# Designing a minibinder against fungal uridylate kinase

The target is a fungal uridylate kinase, an enzyme that phosphorylates UMP. Its binding site combines a helical surface of mixed nonpolar and charged residues with a neighbouring region of loops and helices rich in arginine and lysine.

Target sequence: MTAATKTTPAFSPDQVSVVFVLGGPGAGKGTQCEKLVNDYSFVHLAAGDLLRAEQNREGSEFGELIKNYIKEGLIVPQEITLALLRNAISENVKNNRHKFLIDGFPRKMDQAISFERDIVESKFILFFDCPEDVMLQRLLERGKTSGRSDDNIESIKKRFKTFKDTSMPVIEYFETKSNVVRIRCDKPVDDVYKDVQAAIRDRL

Starting binder, 80 residues with three helices: HLSKAEKEAQLEAVGERFQALFHEYSYNTRTNPNLTRAEKERKIQEAKDIGLEIVRQYEDIYGGEYERIQQEDMLNHPDD

Predicted complex (target, then binder):
Amino acid sequence: MTAATKTTPAFSPDQVSVVFVLGGPGAGKGTQCEKLVNDYSFVHLAAGDLLRAEQNREGSEFGELIKNYIKEGLIVPQEITLALLRNAISENVKNNRHKFLIDGFPRKMDQAISFERDIVESKFILFFDCPEDVMLQRLLERGKTSGRSDDNIESIKKRFKTFKDTSMPVIEYFETKSNVVRIRCDKPVDDVYKDVQAAIRDRL
Amino acid sequence: HLSKAEKEAQLEAVGERFQALFHEYSYNTRTNPNLTRAEKERKIQEAKDIGLEIVRQYEDIYGGEYERIQQEDMLNHPDD
Repeated sequence: MTAATKTTPAFSPDQVSVVFVLGGPGAGKGTQCEKLVNDYSFVHLAAGDLLRAEQNREGSEFGELIKNYIKEGLIVPQEITLALLRNAISENVKNNRHKFLIDGFPRKMDQAISFERDIVESKFILFFDCPEDVMLQRLLERGKTSGRSDDNIESIKKRFKTFKDTSMPVIEYFETKSNVVRIRCDKPVDDVYKDVQAAIRDRL
Repeated sequence: HLSKAEKEAQLEAVGERFQALFHEYSYNTRTNPNLTRAEKERKIQEAKDIGLEIVRQYEDIYGGEYERIQQEDMLNHPDD
């Protein structure tokens, strides 16, 4: 007699180590992820990269759908992003790669809950804690090619508010579970990386 | 019936309530080792519930505008 089974994650934390990499716009997450990949053999899964790659993948179930959402300026459904993350993890596990940095996801609480319910509980959160004025300066430097600083400032303020209102609660939730490695990032890239390495030494 | 500004004030109040709850949990966990597993799990569930309420209120106020900003940021600014 088969008992009814509750939904469980696809992987256990013993099979698959996931680190969520979080930080506000302009915090420098991608640069740090690149260094961690090189030095610790993480697989870097950036949500944006997965969406772009899937659009071009031969035989993709989602590719044309993603293209159409992006072309029409529509939000790609979270279920697609979750499926891409799950598939990427599954393929890497088949190739004996079990350690992941997930970048650009989660960005809000429902995403965090869905990932841990359906895929795997995270091992810890790597949070790049950067003062807003530093992030603003970095984003304004990147925005110089746009030519319109007033429009860039308004957009940047909306990105900061979105991060504060929807992504900071994710970080704070994980701190109730004692799962957050918090790194100050208002200093040169190499100094930030030294702090990252020191902070994660005993967690790998 | 609420204006955008009134909804934004409510969202800010929910966020402040969540930060107060988070501070209480972190402080109590660090300073009171006698919390049972059930008590810790209940407090974690409260944090989840408030965090989901923040998402619901945010989406009520801003709809898809800020989600499009997040998606553009993710797709077009990978070195955040």

All structures and outcomes described here come from computation, and none has been measured in an experiment.

1. Binder Ile69, in helix 3, rests against target Lys158 and Arg159. What does Ile69 to Gln do? Prediction: The design scores far below the start, which is kept. No reliable bound arrangement emerges, so there are no new contacts to interpret. Isoleucine probably suits the hydrocarbon stems of these basic residues better than a polar amide does.

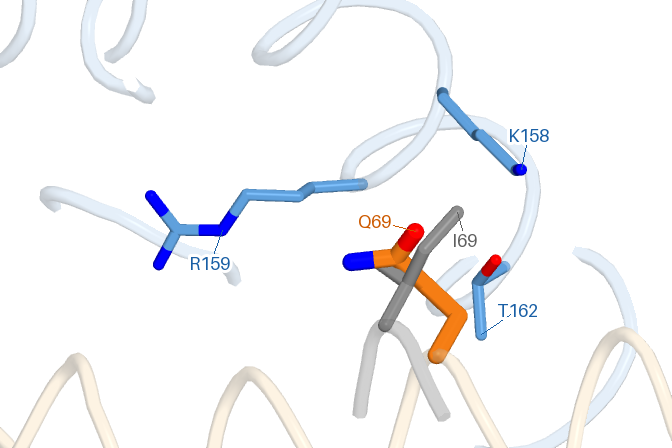
Binder Ile69 (gray) to Gln (orange), with target Lys158, Arg159 and Thr162 in blue. Dashes in these pictures mark polar contacts in a single prediction; the text counts only contacts that most of the models share.

2. In helix 1, binder Phe22 lies against target Glu172, Glu175 and Thr176. How does Phe22 to Arg fare? Prediction: It scores about level with the start and is not kept. Arginine still touches Glu172 and Thr176 and forms a salt bridge with Glu175. That gain may be offset elsewhere, as binder Ile54 leaves target Pro169 and binder Tyr58 leaves target Thr162.

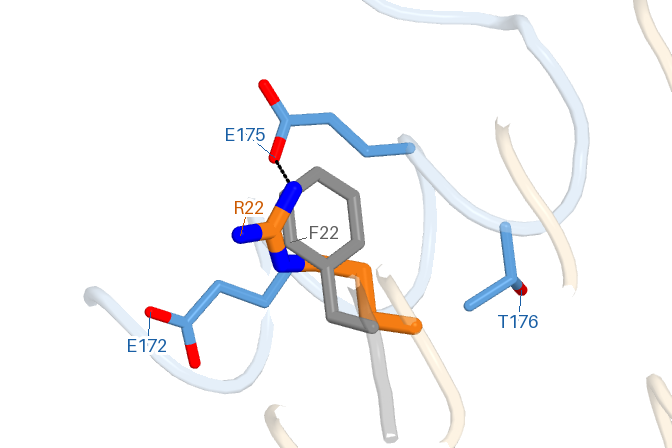
Binder Phe22 to Arg, with target Glu172, Glu175 and Thr176.

3. Binder Glu67, in helix 3, touches target Ile75 and forms a salt bridge with target Lys108. What follows from Glu67 to Asp? Prediction: The mutation is predicted to improve binding and is carried forward. Aspartate keeps both interactions, while binder Ile44 loses touch with target Lys177. The contacts do not explain the gain, though a shorter side chain may give up less freedom to make the same bridge.

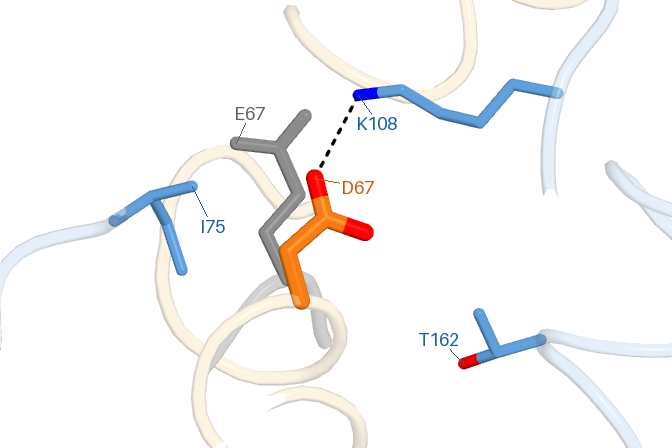
Binder Glu67 to Asp, with target Ile75, Lys108 and Thr162.

4. Binder Tyr58, in helix 2, lies against target Thr162, Asp165 and Thr166, with a hydrogen bond to Thr162. What is the effect of Tyr58 to Gln? Prediction: This design is expected to be a much stronger binder and becomes the best design so far. Glutamine hydrogen-bonds to the backbone of Asp165. Binder Phe22 takes over target Pro169 and Tyr173 from binder Phe18, and binder Ser26 reaches target Thr176. A slimmer side chain anchored to the target backbone may let the helices seat better.

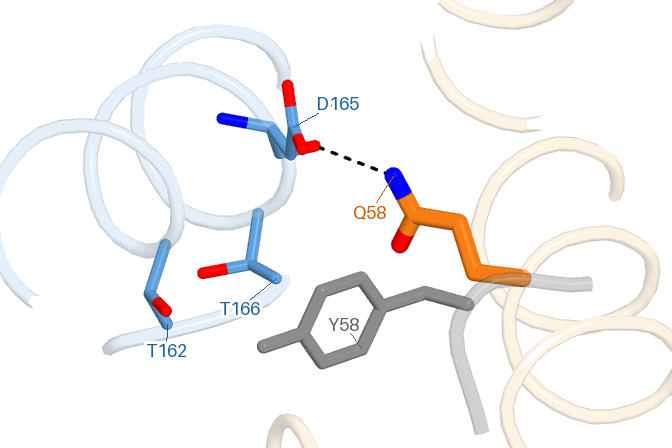
Binder Tyr58 to Gln, with target Thr162, Asp165 and Thr166.

5. Binder Phe22 now contacts target Pro169, Glu172 and Tyr173. How does Phe22 to Lys compare? Prediction: Expected binding is about unchanged, and phenylalanine stays. Lysine pairs with target Glu175, which binder Arg30 lets go, and binder Phe18 covers the vacated patch. The design seems to exchange one set of contacts for an equivalent one.

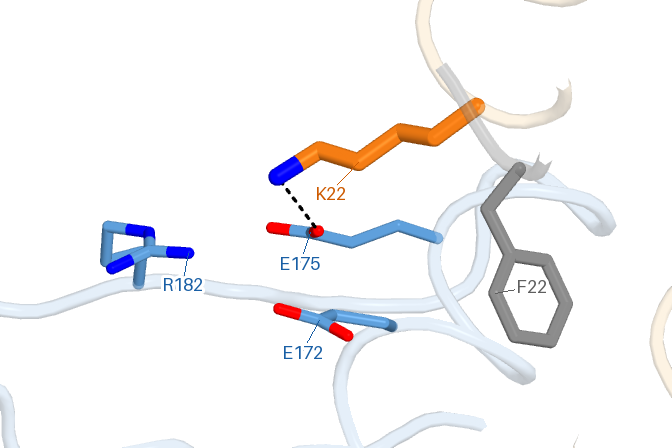
Binder Phe22 to Lys, with the old binder laid onto the new pose beside target Glu172, Glu175 and Arg182.

6. Binder Gly51, in helix 2, only grazes target Met109. What does Gly51 to Ala do? Prediction: It scores about the same as the best design so far and is set aside. The methyl group meets Met109, but binder Ala47 and Ile54 lose target Thr176 and Pro169, respectively. Gains and losses across the interface appear to cancel.

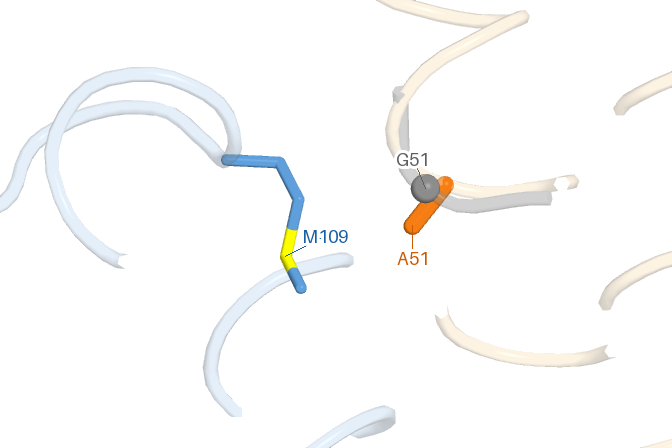
Binder Gly51 to Ala, with target Met109.

7. In the best design so far, binder Ile69 sits against target Lys158, Arg159 and Thr162. What happens with Ile69 to Asn? Prediction: The design is predicted to bind more weakly, so isoleucine remains. Asparagine touches and hydrogen-bonds to Thr162 but loses both basic residues. As with glutamine, an amide seems a poor substitute for nonpolar contact here.

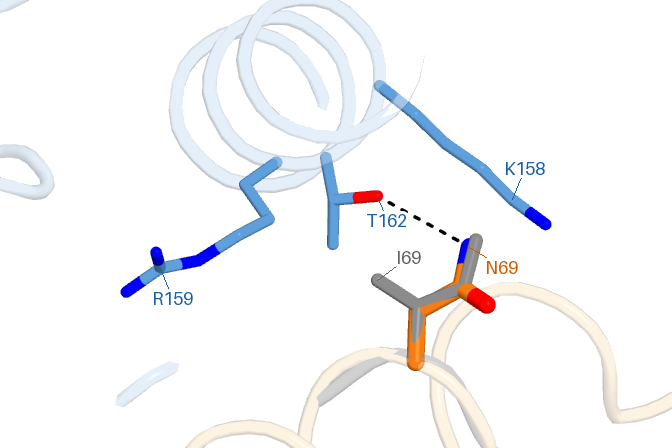
Binder Ile69 to Asn, with target Lys158, Arg159 and Thr162.

8. Binder Gln58 hydrogen-bonds to the backbone of target Asp165. How does Gln58 to Leu fare? Prediction: The mutation is expected to hurt binding greatly and is dropped. The binder can no longer be placed on the target with confidence. Leucine is similar in size but has no hydrogen-bonding group in its side chain, which suggests that glutamine offers more than being smaller than tyrosine.

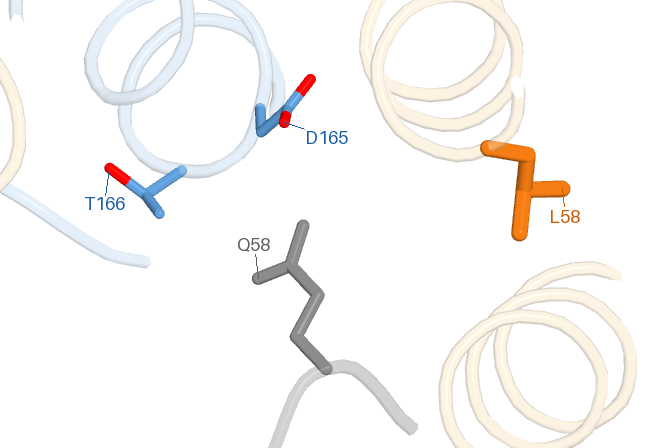
Binder Gln58 to Leu, with the variant laid onto the earlier design's pose beside target Asp165 and Thr166.

9. Binder Arg30, in helix 1, forms a salt bridge with target Glu175 and a hydrogen bond to its backbone. What follows from Arg30 to Lys? Prediction: Binding is predicted to hold about steady, and arginine is retained. Lysine merely brushes target Ser178, while binder Phe18 replaces binder Phe22 on target Pro169 and Tyr173. The link to Glu175 therefore looks dispensable.

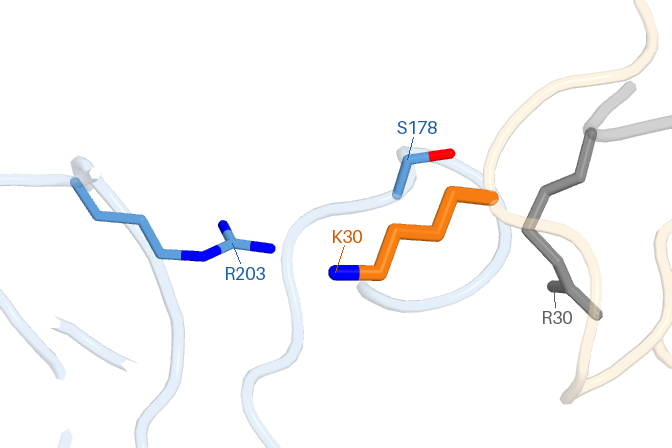
Binder Arg30 to Lys, with the old binder laid onto the new pose beside target Ser178 and Arg203.

10. Binder Leu52, in helix 2, nestles against target Met109, Asp110 and Ile113. What is the effect of Leu52 to Pro? Prediction: The design scores far below the best design so far and is discarded. It yields no dependable model of the complex. Proline lacks the backbone hydrogen that a helix needs, so it probably distorts helix 2 as well as removing leucine's nonpolar surface.

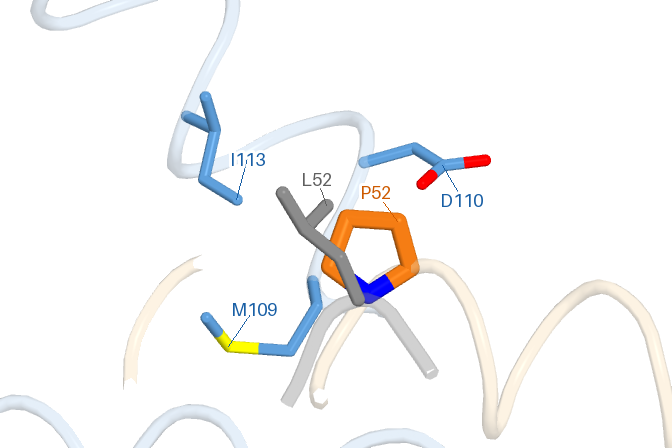
Binder Leu52 to Pro, with target Met109, Asp110 and Ile113.

11. Binder Thr29, in helix 1, makes only glancing contact with target Thr176. How does Thr29 to Asn compare? Prediction: It is expected neither to help nor to hurt appreciably, and threonine stays. Asparagine just reaches target Ser178, and binder Phe18 again stands in for binder Phe22. Neither side chain at position 29 appears to contribute much.

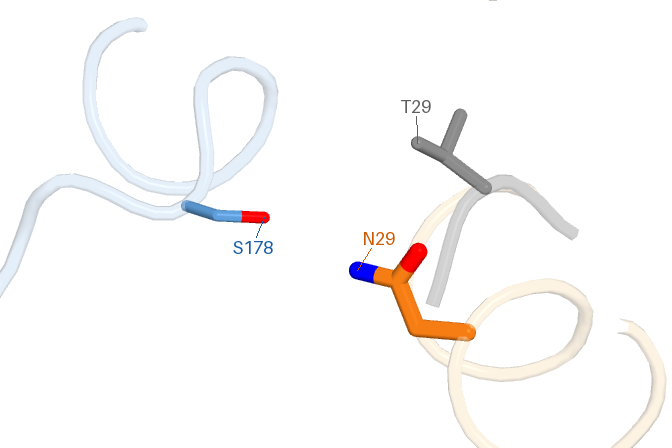
Binder Thr29 to Asn, with the old binder laid onto the new pose beside target Ser178.

12. Binder Tyr25, in helix 1, now has only faint contact with target Thr176. What does Tyr25 to Ile do? Prediction: This design is predicted to bind more tightly and becomes the best design so far. Isoleucine touches Thr176 just as lightly. However, binder Ser26 gains a hydrogen bond to the backbone of Thr176, while binder Arg30 loses its bond to the backbone of target Glu175. The benefit may be indirect, arising from how helix 1 settles.

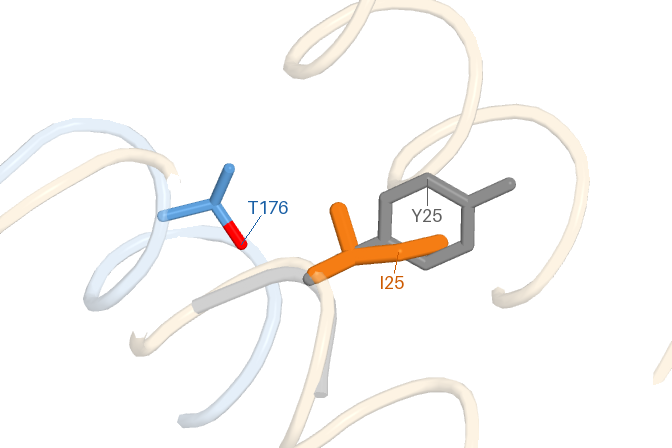
Binder Tyr25 to Ile, with target Thr176.

13. Binder Met74, in helix 3, leans on target Ala47 and Leu51. What happens with Met74 to Phe? Prediction: The design scores about level, so methionine is kept. The ring lies against target Gly104 and Arg107 instead, and the residue's backbone hydrogen-bonds to target Arg52. Losses elsewhere, including binder Leu75's contact with target Leu51, may balance these gains.

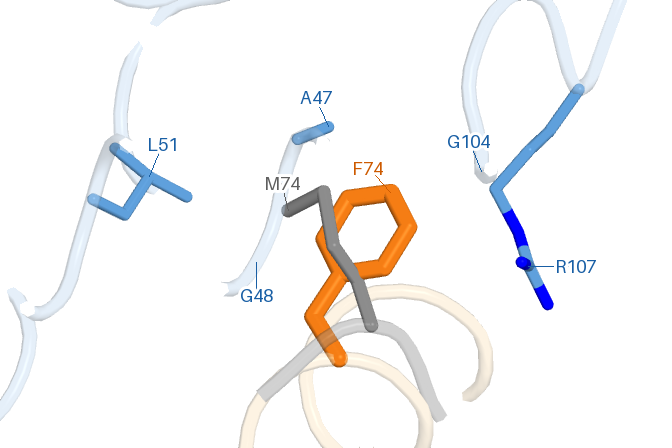
Binder Met74 to Phe, with target Ala47, Gly48, Leu51, Gly104 and Arg107.

14. Binder Gly51 still scarcely meets target Met109. How does Gly51 to Leu fare? Prediction: The mutation is predicted to impair binding and is not kept. Leucine reaches target Pro169 and Tyr173, but binder Phe22 loses both, and binder Ser26 loses its hydrogen bond to target Thr176. Where alanine is tolerated, the bulkier leucine may crowd helix 1 out of position.

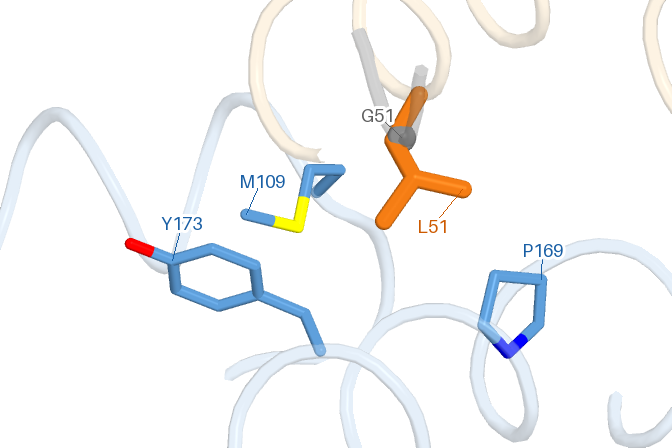
Binder Gly51 to Leu, with target Met109, Pro169 and Tyr173.

15. Binder Ser26 touches target Thr176 and hydrogen-bonds to its backbone. What follows from Ser26 to Leu? Prediction: Expected binding hardly changes, and serine remains. Leucine rests on target Glu175 and Thr176, while binder Arg30 and Thr29 lose their respective contacts with them. The added surface plausibly makes up for the lost polar interactions.

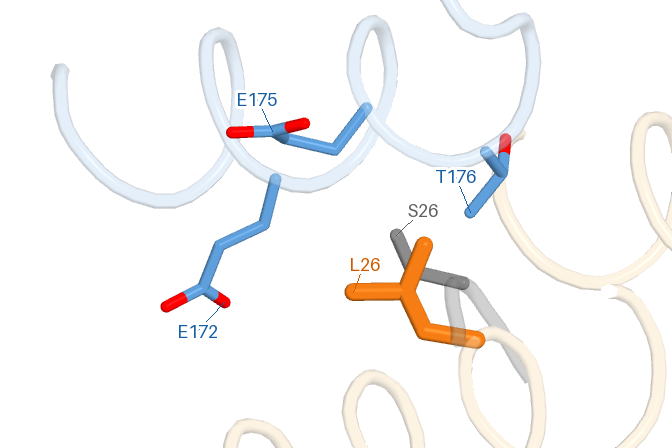
Binder Ser26 to Leu, with target Glu172, Glu175 and Thr176.

16. Binder His77, in the loop after helix 3, hydrogen-bonds to target Arg148 and Asp150 and lies against target Arg159. What is the effect of His77 to Asn? Prediction: It scores on a par with the best design so far and is not adopted. Asparagine keeps those hydrogen-bond partners and adds target Arg142, but leaves Arg159. It seems to fill much the same polar role.

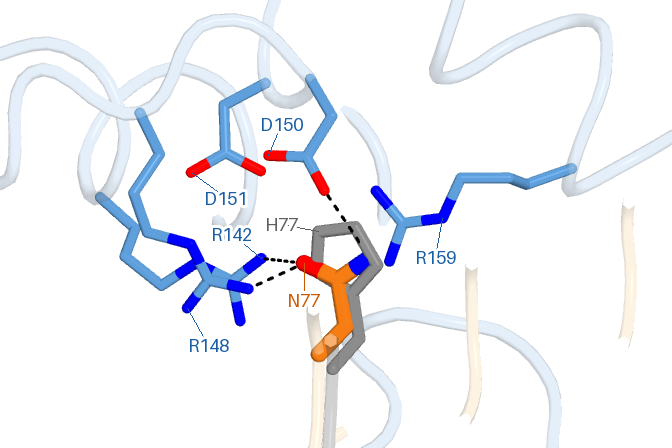
Binder His77 to Asn, with target Arg142, Arg148, Asp150, Asp151 and Arg159.

17. With binder His77 still engaging target Arg148, Asp150 and Arg159, how does His77 to Asp compare? Prediction: The design is expected to bind about equally well, and histidine stays. Aspartate forms salt bridges with target Arg142, Arg148 and Arg159. Binder Asp80, however, gives up Arg142 and Arg159 for target Gly26 and Lys29, so the acids may simply be competing for the same arginines.

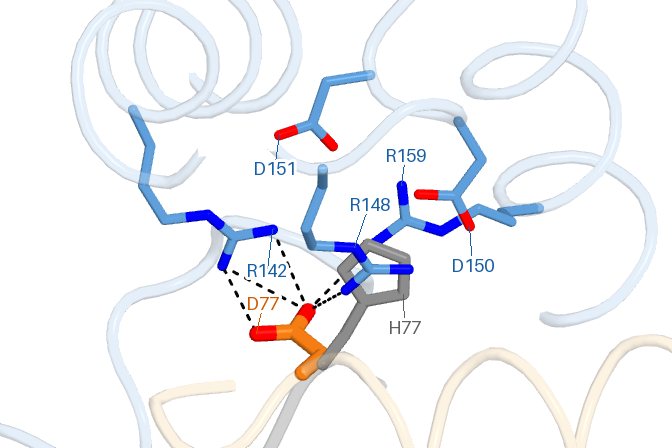
Binder His77 to Asp, with target Arg142, Arg148, Asp150, Asp151 and Arg159.

The best design overall is design 12, which carries Glu67 to Asp, Tyr58 to Gln and Tyr25 to Ile. It scores far above the start, and its interface is modelled with confidence.

Final sequence: HLSKAEKEAQLEAVGERFQALFHEISYNTRTNPNLTRAEKERKIQEAKDIGLEIVRQQEDIYGGEYDRIQQEDMLNHPDD

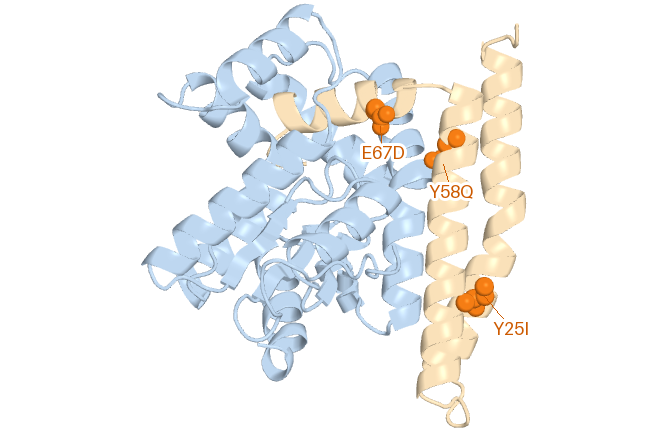
The final complex, with the target in pale blue, the binder in pale orange and side chains that differ from the start as orange spheres.

Against this target, the predictions favor glutamine at binder position 58, where it reaches the backbone of target Asp165, and nonpolar isoleucine at 69, beside target Lys158 and Thr162. They also favor a short acid at 67, facing target Lys108, and helix-compatible leucine at 52, against target Met109. Isoleucine is preferred to tyrosine at 25, despite little direct contact. Binder Asp73, Asp79 and Asp80 pair with target arginines in the final model, although no mutation tests their importance.

Binder positions 22, 26, 29, 30, 74 and 77 accept the substitutions tried without a clear predicted gain, even when new salt bridges appear. What the predictions disfavor is a polar amide at 69, leucine or tyrosine at 58, proline at 52, and the bulk of leucine at 51, where glycine or alanine fits.